The target is poly(3-hydroxybutyrate) depolymerase from Azospirillaceae.

Target sequence: MPGLTAFGSPLPPRPTTAPFTEDVLVDGCFDRLLRLTAARPAPDRLQGPVLVVAPLSGIRPGLLFDMLASLAPLCDLHVLEWRDAGEVPAVCGGFGLSNCVARIMETVQDLGDGAHLLSLCQSALPALAATALLATSRTLPQPRSLTLIGGKIDPHANPTKGDRFAMDHSLAWFRDHAIDVVAPWRVGAGRPVYSEAAQKRVLMSYMGRHLMDGADIVAKALHDDGLDPIGHPFLPGVSALMDVPAEIFMDTIASVYHANALPRGDMAWFGLPVRPEAIRNTAILTIEGAMDDIASPGQSRVVHDLCPDIPADGHDHHLIPDTGHFSLFHGLPWRTEVLPRVERFLRLHG

Starting minibinder: MKEKKTVQVYDIDDPDRSSKQEFDSDEVNDEEMEIVEEDLEELQEKMSREYKAEKGIGEPLTNEELDKLYELYLKFMAIVRKAALKRLKKKKQ

Co-folded model of the target and the binder:
């Protein structure tokens, strides 16, 4: 008999009327580009397209549902979502940080100059790099705005425990302990991945460290859970994780954590320099959670210093009190604190 | 009068270091607390084994053992989440 997962809170039954429909515009090896059409569009919708760049993090995209359902009535909403790497055939090749940036750049080109980018967590850095590369071009479309929600741009600013772990271990260590090969009976057989198993170890170790520090684990769950007991449960979202391509995982350790490349001006995209200071025509909003222990306060705010040629009214920053990482895009803090600020910023620059 | 229930927590890096996790009795009932105590003890023991294996001492968890341990982790976190929702309801009163 199929029943509830062993993990407690099941996803709620789907309502009989879905809040939006999905159209697959691009069905690529590593990603899909979706267009979301609201069942009840708002009367004063933003005119330009909005692209949400999903994080490439192993957590399934269902965690974004509340964000997408909130945004779809307000704009022409698109989502760039990533595939479970274990289901990507080896013939598709590797997928590194430069490939992720390339996909974002290509999608912005398809959407045109009027597009807005919203990025989350891991996706913030490749979205910023994509914007910088487009800005360096004189002829390519650029996003009108870029929003970084809980984004990890500079992990050396106010490092988390996870950031220090990444900084304190060699690339060889990660290759030996975090990278597995997809089993021969799966579609992605032979592909090196940051596996579901490795991610489970990380999540359990993370919990153990918080418990040992004497942190109130109930309070932590309150800040992380989005204060929404039914609509968008966090626990089912992490009950079955996706494999992540080894290349982007290892590139992230090397470039983001070890070299701190983008903030130091050392990041390259297929050998071409990435220059955030070239950004002039894209307004940037950063939103951070005061209790975020994954992408801590300060880690995205630094982008405003990296992009000095954006006019003063094209910079904005908000630190949301009593809010953990996932609550920035999920549940009550998203709906009451983050969404209004994002909507205002999109309209101001739209 | 609110009672506090406690569980001893040990550092996976240094078992001589310990701390406590406290739960309010009106947020975690006796049956749930029994599960927490049992599951957390196994979680800590197995994660300590994993940490030692990374340093060359003993054998790491198999993937099957890891999957089973992850089920216990999610069960523990579900109890914690339920407690968090009870705390939220109290704050709204």
């Amino acid at each position: 008999m199929p029943g509830l997962t062993a993990f407690g809170s099941p996803l709620p039954p789907r309502p009989t009327t879905a809040p939006f429909t999905e159209d697959v515009l691009v069905d690529g090896c590593f990603d899909r580009l979706l267009r979301l059409t609201a069942a009840r569009p708002a009367p004063d919708r933003l005119q330009g397209p909005v692209l949400v760049v999903a994080p490439l993090s192993g957590i399934r995209p269902g965690l974004l549902f509340d964000m997408l359902a909130s945004l779809a009535p307000l704009c022409d909403l698109h989502v760039l979502e990533w595939r479970d790497a274990g289901e990507v055939p080896a013939v598709c090749g590797g997928f590194g940080l430069s490939n992720c940036v390339a996909r974002i750049m290509e999608t912005v080109q398809d959407l045109g100059d009027g597009a807005h980018l919203l990025s989350l967590c891991q996706s913030a850095l490749p979205a910023l790099a994509a914007t910088a590369l487009l800005a360096t071009s004189r002829t390519l479309p650029q996003p009108r705005s870029l929003t970084l929600i809980g984004g990890k741009i500079d992990p050396h600013a106010n490092p988390t425990k996870g950031d220090r772990f990444a900084m304190d271990h060699s690339l060889a260590w990660f290759r030996d302990h975090a990278i597995d090969v997809v089993a021969p009976w799966r579609v992605g057989a032979g592909r090196p991945v940051y596996s579901e198993a490795a991610q489970k170890r990380v999540l359990m170790s993370y919990m153990g460290r918080h418990l040992m520090d004497g942190a109130d684990i109930v309070a932590k769950a309150l800040h992380d859970d989005g204060l929404d007991p039914i609509g968008h449960p966090f626990l089912p979202g992490v009950s079955a994780l996706m494999d992540v391509p080894a290349e982007i995982f290892m590139d992230t350790i090397a470039s983001v954590y070890h070299a701190n490349a983008l903030p130091r001006g050392d990041m390259a995209w297929f050998g071409l320099p990435v220059r955030p200071e070239a950004i002039r025509n894209t307004a940037i909003l950063t939103i951070e959670g005061a209790m975020d222990d994954i992408a801590s306060p300060g880690q995205s705010r630094v982008v405003h210093d990296l992009c000095p040629d954006i006019p003063a009214d094209g910079h904005d920053h908000h630190l949301i009190p009593d809010t953990g990482h996932f609550s920035l895009f999920h549940g009550l803090p998203w709906r009451t604190e983050v969404l209004p600020r994002v909507e205002r910023f999109l309209r101001l620059h739209g | 009068m609110k009672e506090k229930k406690t569980v001893q927590v040990y550092d996976i890096d240094d078992p001589d270091r310990s701390s406590k996790q406290e739960f309010d009795s009106d947020e975690v009932n006796d049956e749930e607390m029994e599960i927490v105590e049992e599951d957390l003890e196994e979680l800590q023991e197995k994660m300590s084994r994993e940490y030692k294996a990374e340093k060359g001492i003993g054998e790491p968890l198999t993937n099957e053992e890891l999957d089973k341990l992850y089920e216990l982790y999610l069960k523990f976190m579900a109890i914690v989440r339920k407690a968090a929702l009870k705390r939220l309801k109290k704050k709204k009163q």

All structures and binding outcomes here are predictions from a modeled interface, not measurements.

## Variant 1: R81T

R81T, in the binder's second helix, was predicted to leave binding about the same. The arginine had formed a salt bridge with target D225, which the shorter, neutral threonine only grazed. That charge pair apparently contributed little, and the starting design was retained.

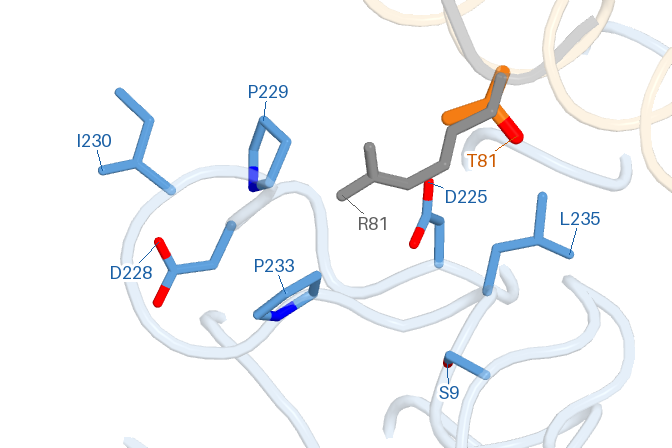
R81T near target D225 and P229, with the old side chain gray, the new one orange and target residues blue. Dashes in these pictures mark polar contacts in a single prediction; the text follows the consensus of the predictions, so the two can differ.

## Variant 2: R81A

R81A also made no appreciable difference to predicted binding and was not kept. Alanine had no lasting contact with the target, and the binder shifted: its Q21 and F23 left target I217, while its I12 met target M204 and its D13 hydrogen-bonded to target S205. These gains may have offset the losses.

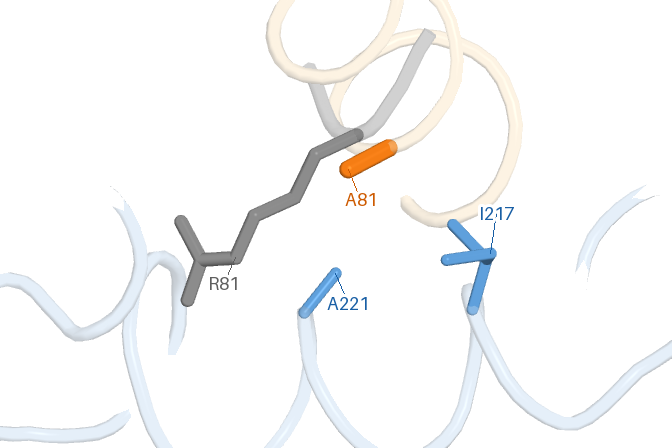
R81A near target I217 and A221, with the old binder superimposed on the new pose.

## Variant 3: M47S

In the first helix, M47S was predicted to diminish binding sharply and was discarded. The methionine had rested against target M204, whereas the serine variant could not be placed reliably on the target. A small polar side chain probably could not replace that hydrophobic contact.

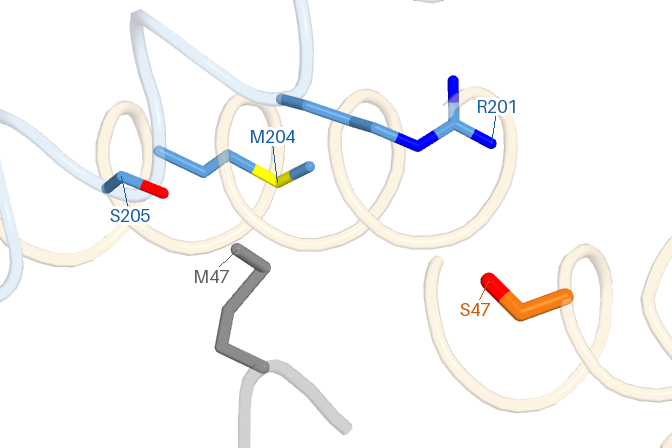
M47S near target R201, M204 and S205, with the variant superimposed on the earlier pose.

## Variant 4: D11L

Predicted binding held steady with the loop substitution D11L, so the starting design stayed. Aspartate had lain against target M212; leucine, although better suited to methionine in principle, only brushed it and target D213. Elsewhere, binder E54 reached target F165, while binder A83 and L88 lost contact with target V218 and L222, respectively.

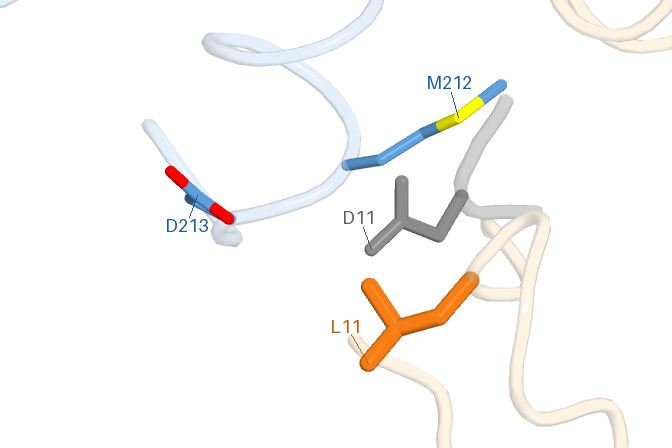
D11L beside target M212 and D213.

## Variant 5: R87V

R87V, late in the second helix, was predicted to diminish binding severely. Arginine had paired with target D216 and leaned on target V218, and with valine the model found no convincing arrangement. Valine lacks both the charge and the reach, either of which may have mattered. R87 stayed.

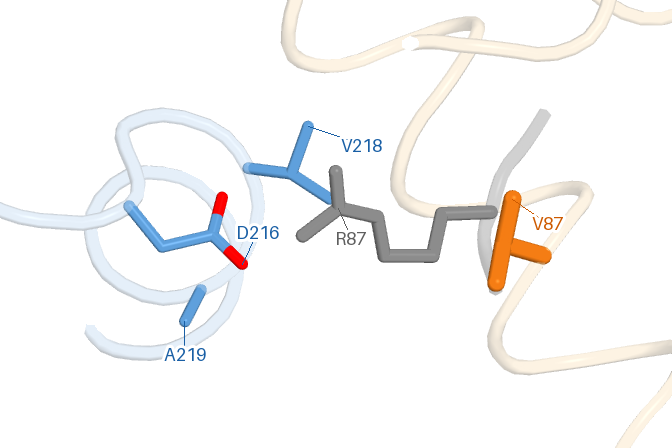
R87V near target D216, V218 and A219.

## Variant 6: E50W

Introducing E50W into the first helix was predicted to diminish binding, and it was set aside. Glutamate had made a salt bridge with target R201; tryptophan lay against target S205 instead. The bridge from binder R87 to target D216 also disappeared, so the cost may have extended beyond the local charge pair.

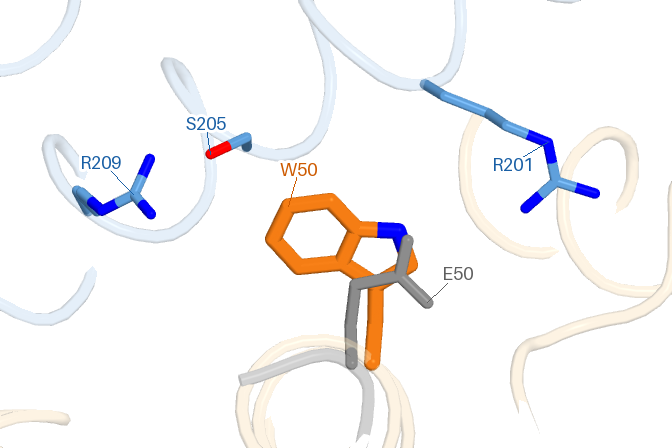
E50W near target R201, S205 and R209, with the old binder superimposed on the new pose.

## Variant 7: E50R

The charge reversal E50R was predicted to diminish binding greatly and was dropped. No dependable bound structure emerged. Arginine would replace attraction to target R201 with repulsion, which plausibly explains why it fared even worse than neutral tryptophan.

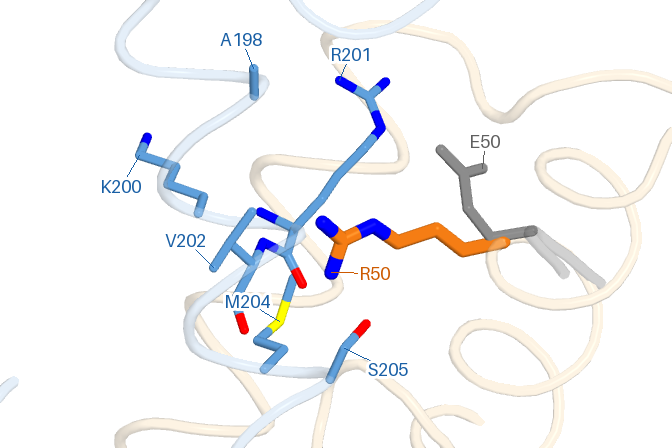
E50R near target K200, R201 and M204, with the variant superimposed on the earlier pose.

## Variant 8: L66I+A78E

L66I+A78E, both in the second helix, was predicted to boost binding and became the best design so far. Isoleucine kept leucine's contacts with target R201 and M204 but exchanged target A197 for K200, perhaps fitting better along the hydrocarbon stems of the basic side chains. Binder A78 had skimmed target F7 and L235, and glutamate skimmed only L235. Neither substitution was tested alone, so the credit could not be divided.

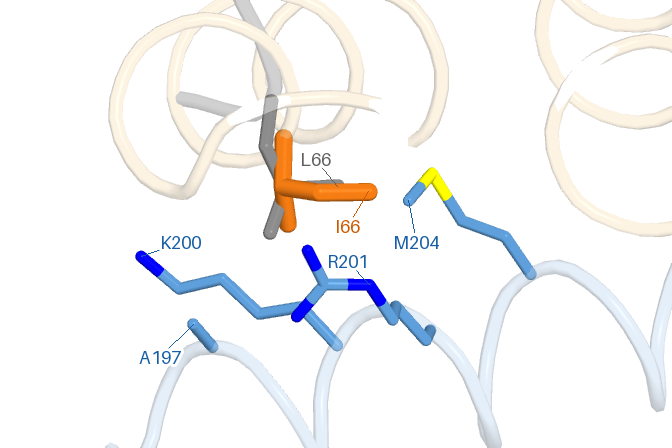
L66I among target A197, K200, R201 and M204.

## Variant 9: K46F

Added to that design, K46F in the first helix was predicted to diminish binding and was not retained. Neither lysine nor phenylalanine engaged the target consistently. Binder I12 lost its contact with target S205, but the contacts offered no clear explanation.

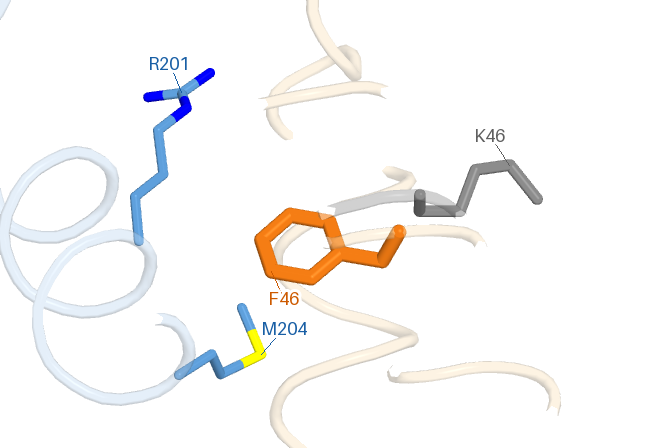
K46F with target R201 and M204.

## Variant 10: T62D+R81S

With T62D+R81S, predicted binding was essentially unchanged, and neither was carried forward. Binder loop residue 62 only grazed target R201, before and after. Serine gave up arginine's salt bridge to target D225 and its packing against target L227 and F234, leaving glancing contacts. As with threonine and alanine, binder R81 appeared dispensable.

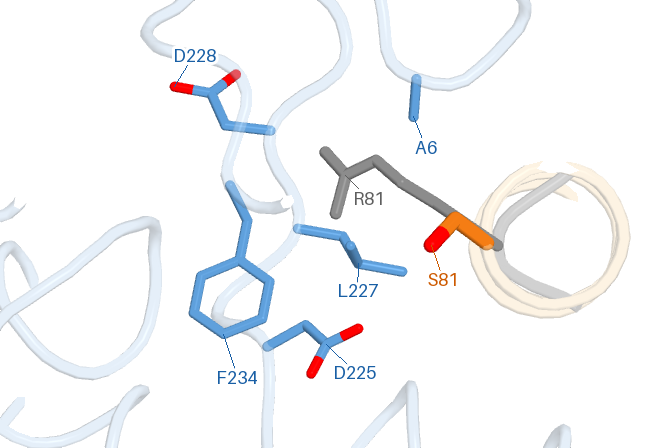
R81S near target D225, L227 and F234.

## Variant 11: D39Y

D39Y, in the first helix, was predicted to boost binding and joined L66I+A78E in the best design so far. Aspartate had made no persistent contact, but tyrosine reached target M204. Binder L43 also gained target M207, while binder R81 lost target L227. The aromatic ring probably helped by extending the nonpolar cover over the target's methionines.

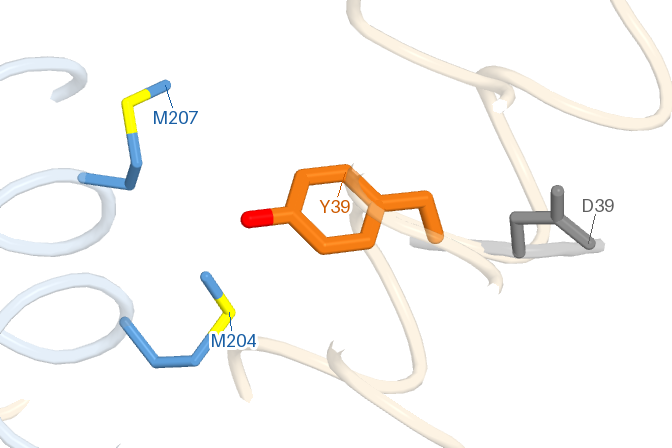
D39Y beside target M204 and M207.

## Variant 12: L61F+Y70Q

The pair L61F+Y70Q was predicted to diminish binding steeply and was rejected. Binder loop residue 61 kept its backbone hydrogen bond to target R201. In the second helix, Y70 had pressed against target K200 and M204 and hydrogen-bonded to the backbone of target S239; glutamine offered only a hydrogen bond to K200.

Binder Y39 and L43 also lost their recently gained methionine contacts, although binder K46 picked up target R201 and M204. Removal of the aromatic ring seemed the likelier cause, but an effect of L61F could not be excluded.

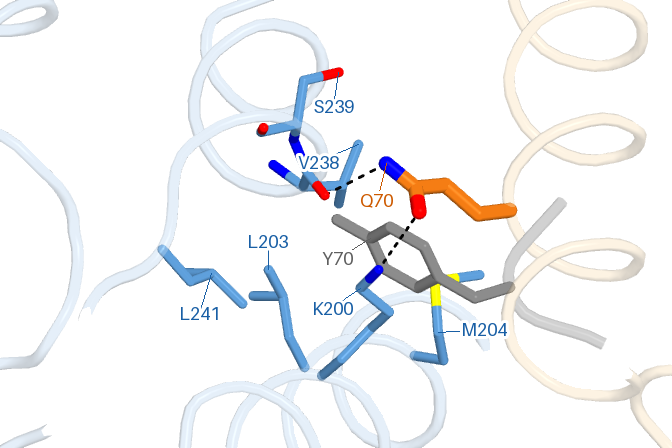
Y70Q among target K200, L203, M204 and S239.

## Variant 13: M77V+A83L

Together in the second helix, M77V+A83L were predicted to diminish binding, and both were left behind. Binder residue 77 switched from target L235 to F7, while residue 83 stayed against target V218. Valine may have been too short, or leucine too bulky for a snug site; this variant could not distinguish the two.

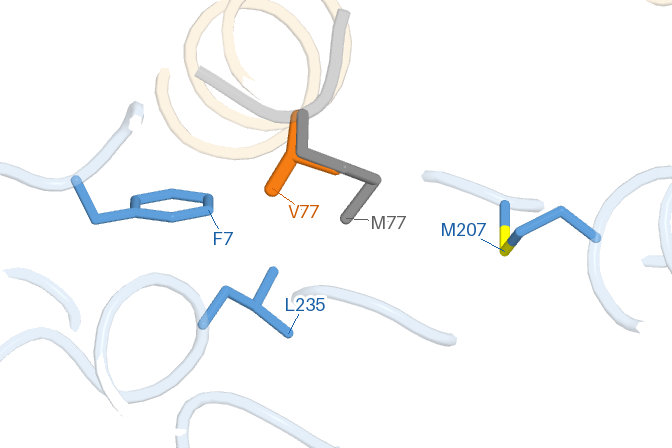
M77V near target F7, M207 and L235.

## Variant 14: S19L

On the binder's second strand, S19L was predicted to boost binding and was kept. Serine had contacted only target M212, whereas leucine spanned target G208, L211 and M212. Glycine leaves room on a helix surface, and leucine plausibly filled it between nonpolar neighbors.

Binder K46 also gained target M204 and a hydrogen bond to target S205, and binder M47 reached target G208. The improvement came despite losses that included a salt bridge between binder D13 and target R209.

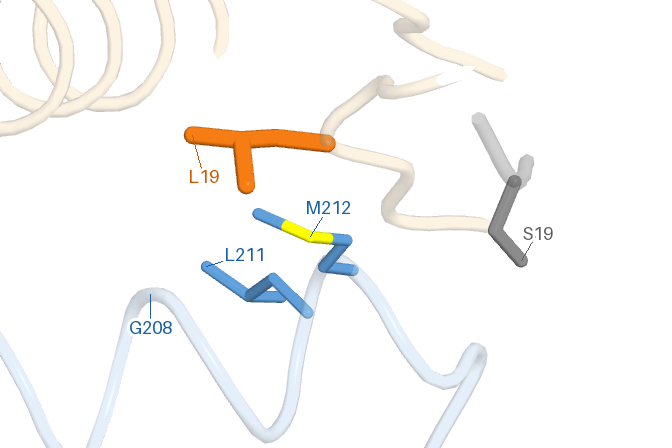
S19L against target G208, L211 and M212, with the old binder superimposed on the new pose.

## The resulting design

The best design overall carried S19L+D39Y+L66I+A78E. Together these were predicted to boost binding greatly over the start, with a confidently modeled interface.

Final sequence: MKEKKTVQVYDIDDPDRSLKQEFDSDEVNDEEMEIVEEYLEELQEKMSREYKAEKGIGEPLTNEEIDKLYELYLKFMEIVRKAALKRLKKKKQ

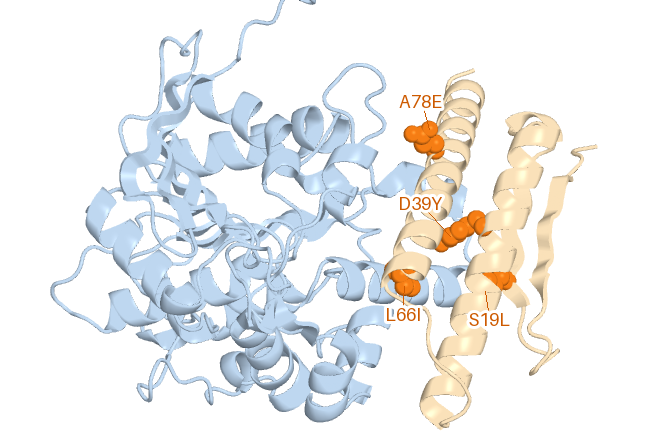
The final complex, with the target pale blue, the binder pale orange and side chains that differ from the start as orange spheres.

## What this target wants from a binder

The predictions favored broad hydrophobic coverage of the target helix bearing M204, M207, G208, L211 and M212. Leucine at binder position 19 and tyrosine at 39 each helped on their own, alongside binder L40, L43, M47, L69 and Y73. The models also preferred methionine to serine at 47 and, judging from a paired substitution, probably an aromatic ring at 70. Binder I66 and E78 were favored as a pair. Further along, binder M77, V80, A83 and A84 met nonpolar target L235, I217, V218 and L222, and changing 77 and 83 together was unfavorable.

Around this core, the predictions favored an acidic side chain at binder position 50, facing target R201, and a long basic one at 87, facing target D216. Salt bridges were not equally valuable, since binder position 81 tolerated small neutral residues. The changes to avoid were replacing large packing residues with smaller polar ones, removing the charge at 50 or 87, and placing a positive charge at 50 opposite target R201. Extra hydrophobicity brought no predicted benefit where the side chain failed to settle against the target, as with L11 and F46 on the binder.